Q: The target is a ribbon-helix-helix domain-containing protein from Thermoprotei, and the binder is a nanobody.

Target sequence: MKKRFGISISEDKYRVIDELSRKTNTARSLIVEKALEAYITAIKHKAEKHDCCGLIIVKYKKVSEEEITRKINKELVNAETHIHEGEVCVRIAYVKGSSDEIEKTITNLSSLVASVTFVPLD

Starting design: QVQLVETGGGLVQPGGSLRLSCTASGFPIILYIMTWYRQAPGKQRELVAVIGSTGKYTNYTDSVRGRFTISRDNTKNMVYLQMNSLKPEDTAVYYCNVGGGTSWGQGTQVTVSS

Folding the sequences together gives this model.
């Protein structure tokens, strides 16, 4: 059983939805429903403990590599690299483990640096 | 529209307590690490506390550890900062934000003076 309600969205997003509808011969409401399904799944995924993998991306300056390393649970890290771009460094770690241990690592890194991103790959 | 509104600041004597609240609207905070920052006059904004998306993990700057407690209620879309044993050096405007956020609200003034 479907429910109806109105929405107000930016013109840019409307144009993308309208174009996708034409290209794929898919109702605009179905496109919106699929996008909403993805968004709701992301919220539920964050709410529940699970096994996962992904990339932790740390962007920093004026913080030593040793300080960053101390905040990372090394048992989670399967691969890593770092890049220097002037004064800014980027460290990328591929991590695998429980969502709780990954969250703990991200929280601890966020106490040291402002730019910590997790990109799920599971 | 995305908003973060800080409340609960005030004037308090040294050793006193305050509880700050941050009401988020326009996005679900469960997707984000949430932070409290503070800025004293003439100083740069500094991190105070951080809390992970589920609320299970927290961290603090050294000067507030053991005195301040960050918490969140994802169902109410709110973040809190319980501040105990307040000191004059805690005097600042306090701001909440998502981790890595660059847009700031008005903040809430905390003044600790005898």

How does the nanobody sit?

A: Every structure and outcome here comes from a computational model, with no experimental check. Numbering is sequential along each chain, without an antibody scheme.

The nanobody lies against a mostly helical surface. In its CDR1 loop, P28, I30 and L31 cover target Y39, A42, I43, K46 and A47, while I33 meets target I106 and S110. CDR2 follows the target helix from D100 to S111, and framework residue L47 also touches target S111.

Q: What happens with K56M and N59L in the binder?

A: K56 forms a salt bridge with target D100, and N59 hydrogen-bonds to target N108 and S111. Replacing both is predicted to be very harmful. The variant has no reliable pose, plausibly because hydrophobic side chains can supply neither the charge pairing nor the hydrogen bonds.

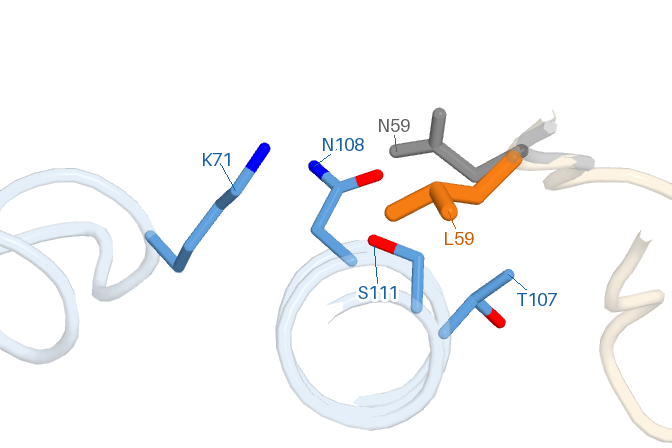
N59L is overlaid on the earlier pose near target N108 and S111, with the old side chain gray, the new one orange and target residues blue. Each close-up shows one of several predicted models, with close polar atoms joined by dashes; only those that persist from model to model count as bonds in the text.

Q: What about I33D, V50I, G52L and G100S?

A: I33 rests on target I106 and S110, and V50 on target T107, S110 and S111. G52 grazes target E103 and T107, and G100 target A114. This set is predicted to be severely harmful, leaving the binder's placement uncertain. Burying aspartate's charge against a hydrophobic residue could be one cause.

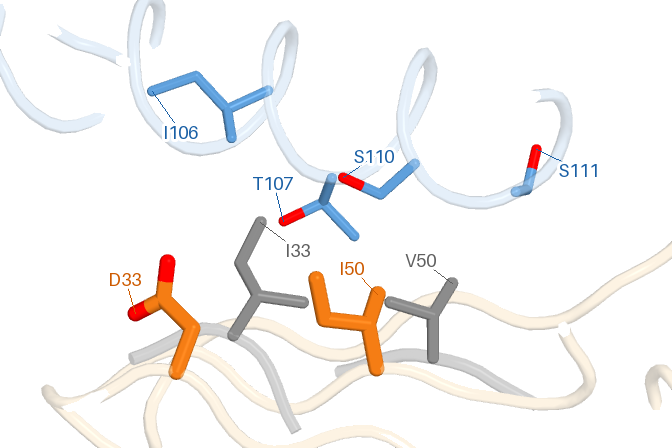
V50I and I33D are shown with target I106, T107, S110 and S111.

Q: And L31F with I33L?

A: L31 touches target Y39, A42 and I43, and I33 target I106 and S110. The pair is predicted to be harmless but no gain, so the start remains the current lead. F31 adds target K46 and L33 adds target T107, but binder P28 and I30 lose contacts, perhaps cancelling any benefit.

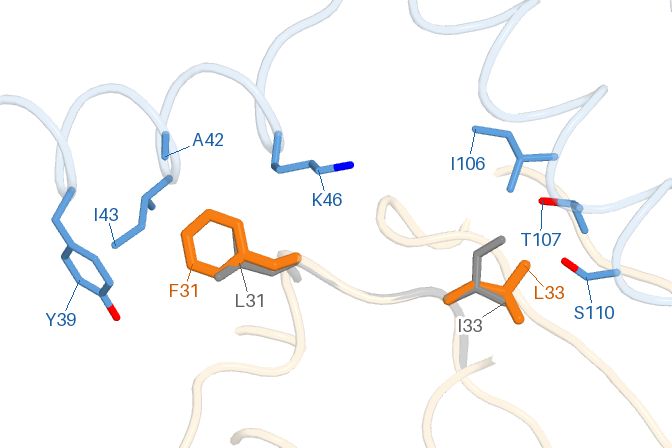
L31F and I33L appear with target Y39, I43, K46 and I106.

Q: How do T54Y and G99W fare?

A: T54 hydrogen-bonds to target E103 through both backbone and side chain, while G99 only brushes target A114. Together the changes are predicted to be very harmful. No dependable pose emerges; the large rings may not fit where small residues sat.

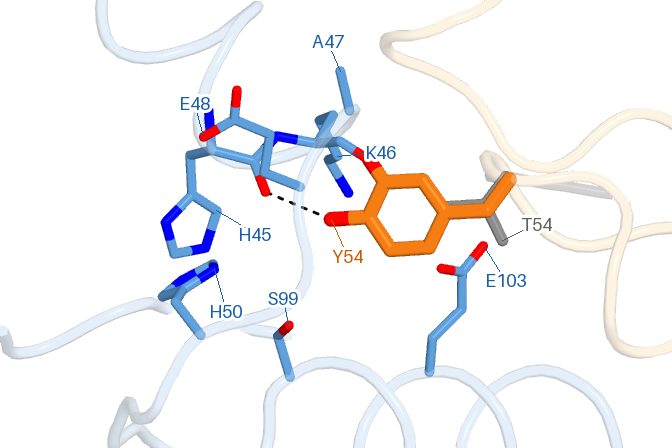
T54Y is shown with target K46, A47 and E103.

Q: What do G55H and K56Y do?

A: G55 hardly meets target E103, and K56 pairs with target D100. The changes are predicted to be strongly harmful, with no settled placement. Losing the salt bridge may matter, as may losing glycine's backbone flexibility.

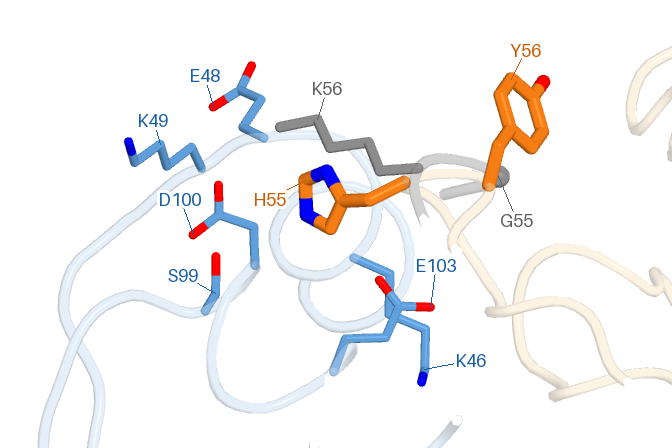
G55H and K56Y appear with target D100 and E103.

Q: Suppose the binder takes P28W, L31Y, Y57R and G99I?

A: P28 and L31 share target Y39 and I43, Y57 lies across target D100, E103, K104 and T107, and G99 skims target A114. The combination is predicted to be very harmful. Without a trustworthy pose, the contacts cannot say which change is responsible.

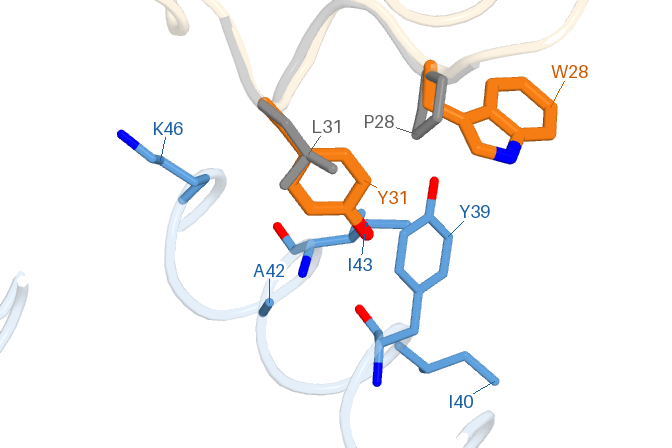
L31Y and P28W are overlaid on the earlier pose near target Y39, A42 and I43.

Q: What about Y57F with G100S?

A: Y57 covers that stretch from target D100 to T107, and G100 grazes target A114. These are predicted to be harmless, about level with the current lead, and are not kept. F57 holds the same contacts and S100 settles against target A114, suggesting that tyrosine's hydroxyl is dispensable.

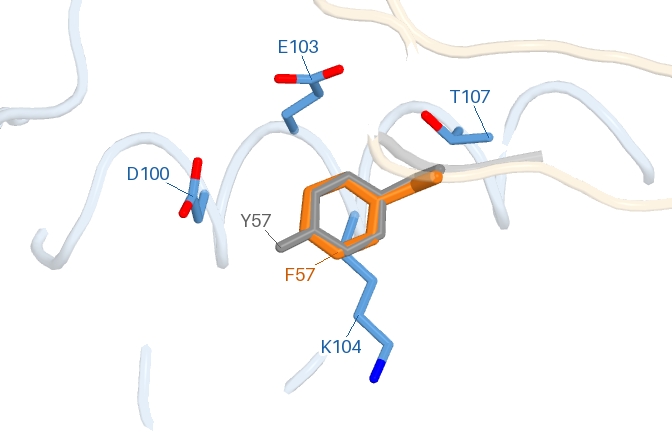
Y57F is shown with target D100, E103, K104 and T107.

Q: And T54L with G100Y?

A: T54 hydrogen-bonds to target E103, and G100 just reaches target A114. This pair is predicted to be harmful, and its pose is unresolved. Leucine has no hydroxyl to offer the glutamate, though the bulk of Y100 could also contribute.

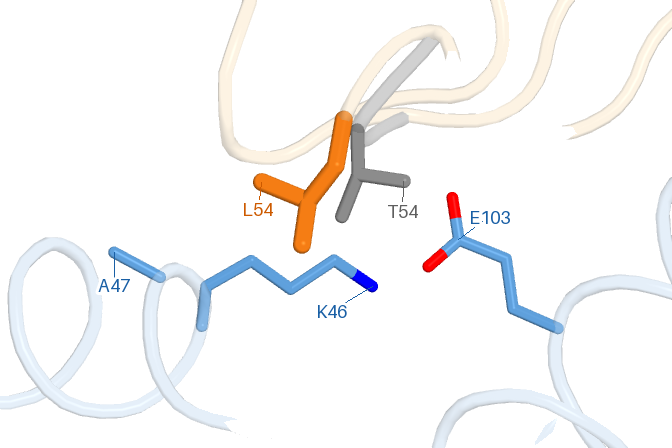
T54L appears with target K46, A47 and E103.

Q: What comes of T54S with Y57F?

A: T54 both presses against and hydrogen-bonds to target E103, which Y57 also covers. The pair is predicted to be helpful, and this variant becomes the current lead. S54 keeps the hydrogen bonds without the packing, and F57 retains the ring's contacts. Since Y57F brought no gain alongside G100S, dropping threonine's methyl may ease the fit, but T54S is not tested alone.

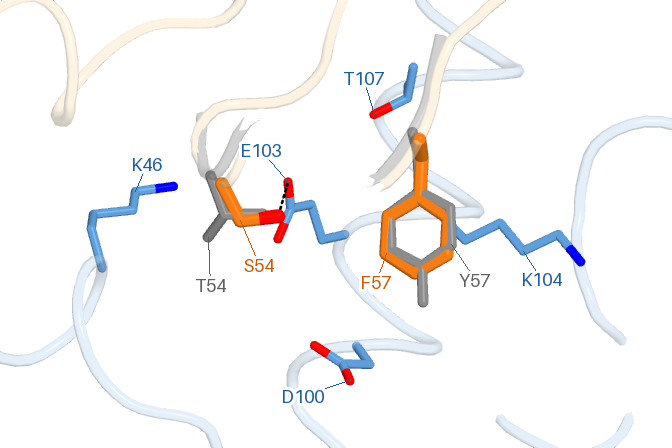
Y57F and T54S are shown with target D100, E103, K104 and T107.

Q: From there, what about P28V, L31Y, I51Y and F57S?

A: P28 and L31 sit on the patch around target Y39, I51 brushes target T107, and F57 spans target D100 to T107. The set is predicted to be severely harmful. No credible pose remains, possibly in part because serine cannot replace the ring's broad surface.

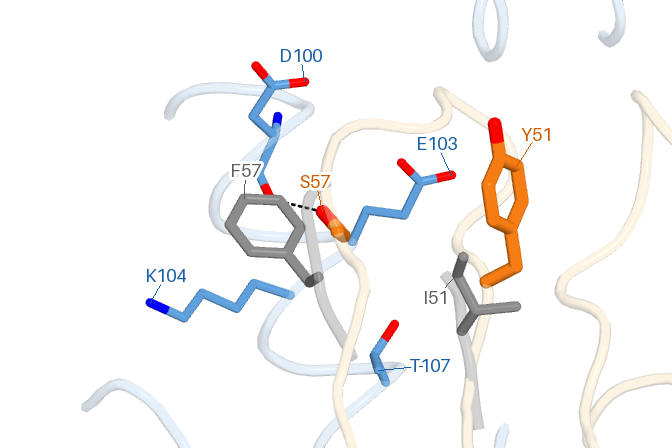
F57S and I51Y appear with target E103, K104 and T107.

Q: How about I33L and S53Y?

A: I33 contacts target I106 and S110, while S53 makes a backbone hydrogen bond to target E103. These changes are predicted to be helpful, and both enter the current lead. L33 touches only target I106, while Y53 keeps the bond and lies against target K46 and E103. The long side chains of lysine and glutamate offer a ring some nonpolar surface, which may explain the gain.

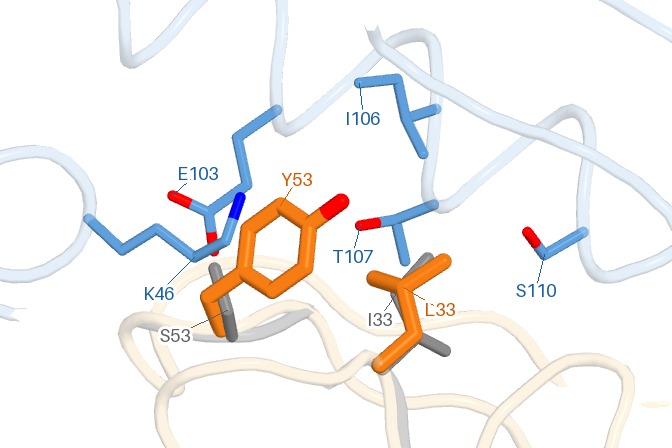
I33L and S53Y are shown with target K46, E103 and I106.

Q: What follows from L31V, L33M, I51K and G100D?

A: L31 touches target Y39, A42 and I43, L33 meets target I106, and I51 grazes target T107. G100 now shares a backbone hydrogen bond with target A114. Changing them is predicted to be very harmful. V31 shifts to target I43 and K46, and M33 adds target T107, but K51 and D100 find no stable partner. Binder P28 and I30 also lose contacts, so a loosened CDR1 may be part of the cost.

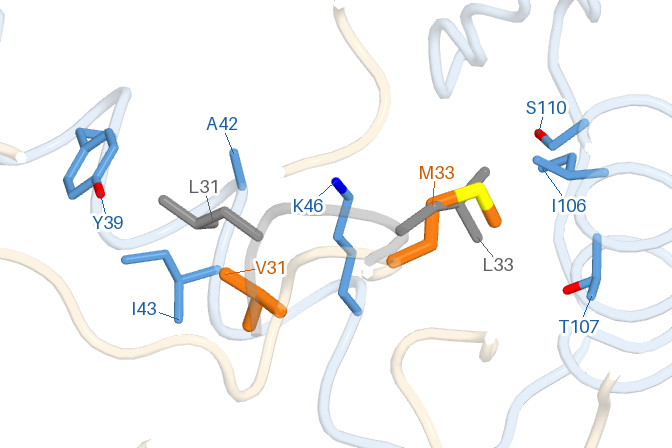
L31V and L33M appear with target Y39, I43, K46 and I106.

Q: And L33I, Y53W, T58S and G99R?

A: L33 rests on target I106, and Y53 on target K46 and E103. T58 skims target T107 and N108, and G99 target A114. The group is predicted to be helpful and carries forward into the current lead.

W53 keeps tyrosine's contacts and reaches target I106, I33 adds target T107, and S58 stays peripheral. R99 lies against target A114 and hydrogen-bonds to the backbone of target S110 and V113, near a helix end where carbonyls can welcome arginine. These gains probably outweigh contacts lost by binder L47 and V50, though no single change can take the credit.

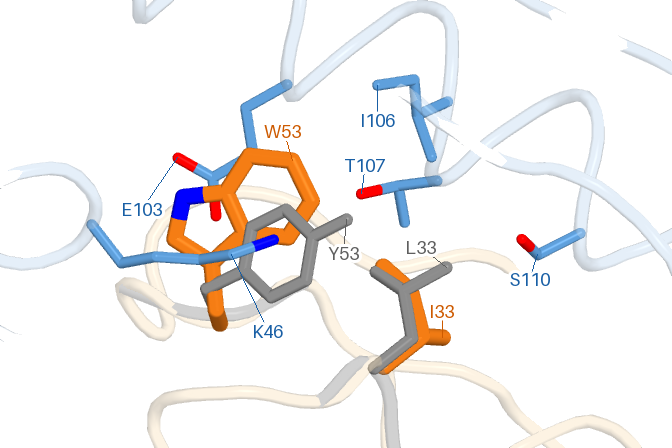
Y53W and L33I are shown with target K46, E103, I106 and T107.

Q: What do V50Y and G52N do?

A: V50 touches target S111, and G52 lightly meets target E103 and T107. The pair is predicted to be strongly harmful. The binder cannot be placed reliably, perhaps because larger side chains lack room against the helix.

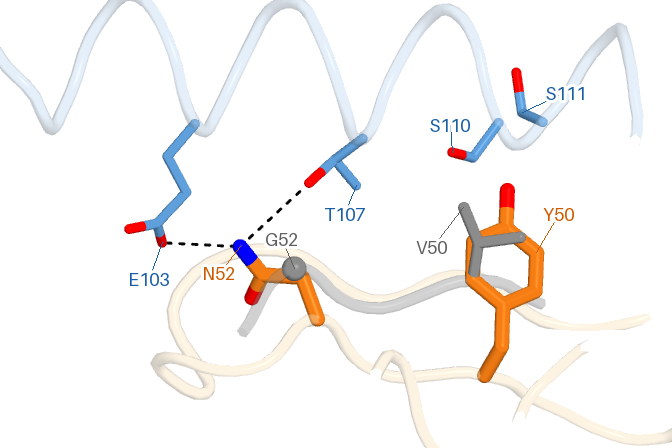
V50Y and G52N appear with target E103, T107 and S111.

Q: What about S54N and F57D?

A: S54 hydrogen-bonds to target E103, and F57 covers target D100, E103, K104 and T107. Swapping both is predicted to be very harmful. N54 bonds to target D100 instead, merely touching target E103. D57 still meets target K104 and T107 but puts a negative charge near target E103, which likely repels it.

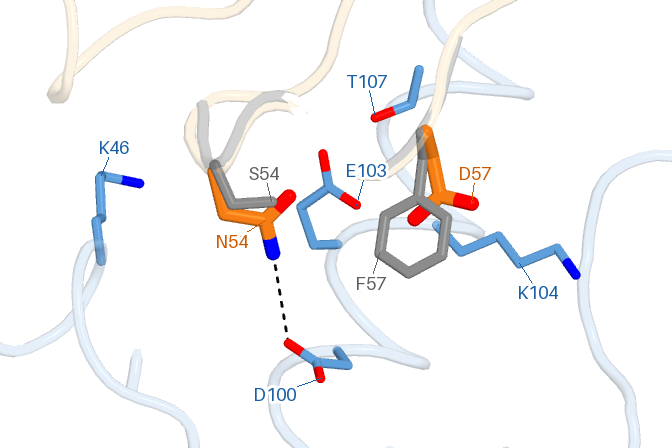
F57D and S54N are shown with target D100, E103 and K104.

Q: How do I30K and F57L fare?

A: I30 sits against target I43, K46 and A47, and F57 spans target D100 to T107. These changes are predicted to be severely harmful. K30 makes no lasting contact, L57 keeps only target E103 and K104, and CDR1 loses other packing. Both patches seem to suffer from reduced hydrophobic coverage.

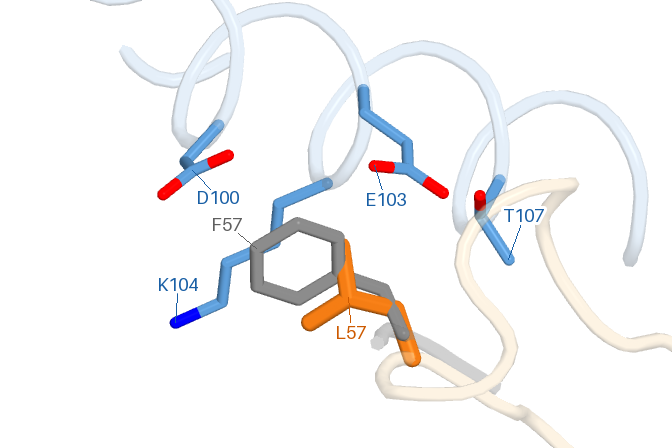
F57L appears with target D100, E103, K104 and T107.

Q: And W53P with R99Q?

A: W53 contacts target K46, E103 and I106, and R99 bonds to the backbone of target S110 and V113. The pair is predicted to be harmful. P53 touches only target E103 and loses the backbone hydrogen bond, which proline cannot donate. Q99 still bonds to the target backbone, at V113 and A114, so position 53 seems the likelier cause.

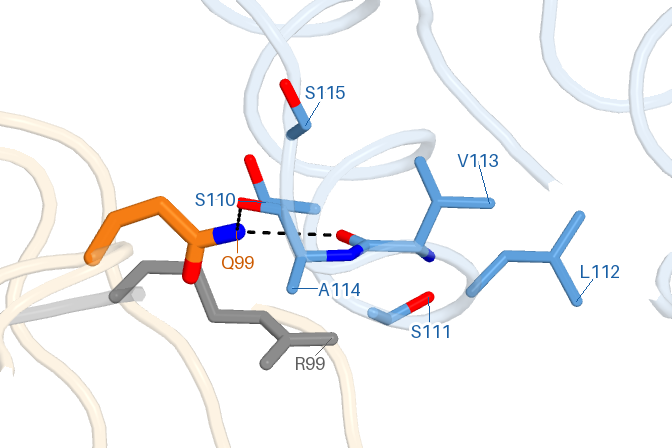
R99Q is shown with target S110, V113 and A114.

Q: Where does that leave the design?

A: The best overall carries S53W, T54S, Y57F, T58S and G99R, with position 33 back to isoleucine. It is predicted to be far better than the start, with moderate confidence in its interface.

Final design: QVQLVETGGGLVQPGGSLRLSCTASGFPIILYIMTWYRQAPGKQRELVAVIGWSGKFSNYTDSVRGRFTISRDNTKNMVYLQMNSLKPEDTAVYYCNVRGGTSWGQGTQVTVSS

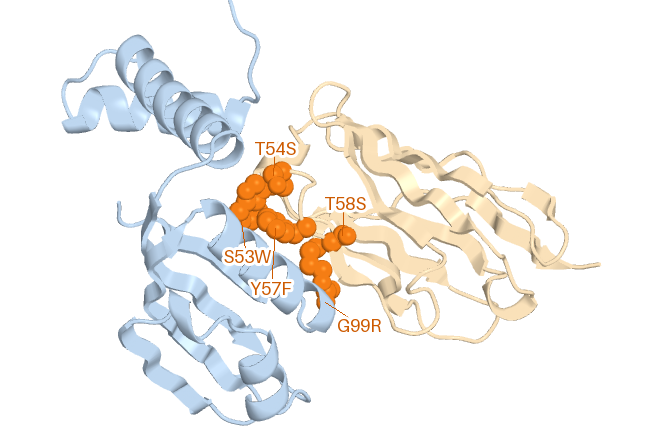
The whole final complex shows the target in pale blue and the binder in pale orange, with side chains that differ from the start as orange spheres.

Q: What does this target want from a binder?

A: The predictions favor aromatic rings at binder positions 53 and 57, around target E103, and a small hydroxyl side chain at 54 to hydrogen-bond with that glutamate. They favor keeping binder P28, I30 and L31 hydrophobic over the patch around target Y39 and I43, with isoleucine or leucine at 33 against target I106. The favored polar anchors are binder K56 for target D100, binder N59 for target N108, and binder R99 for the backbone at the helix end.

They disfavor charges at binder positions 30, 33 and 57, added bulk at 50, 52 and 54, proline at 53, and losing the salt bridge at 56. Because every variant combines changes, these preferences for individual positions remain inferences.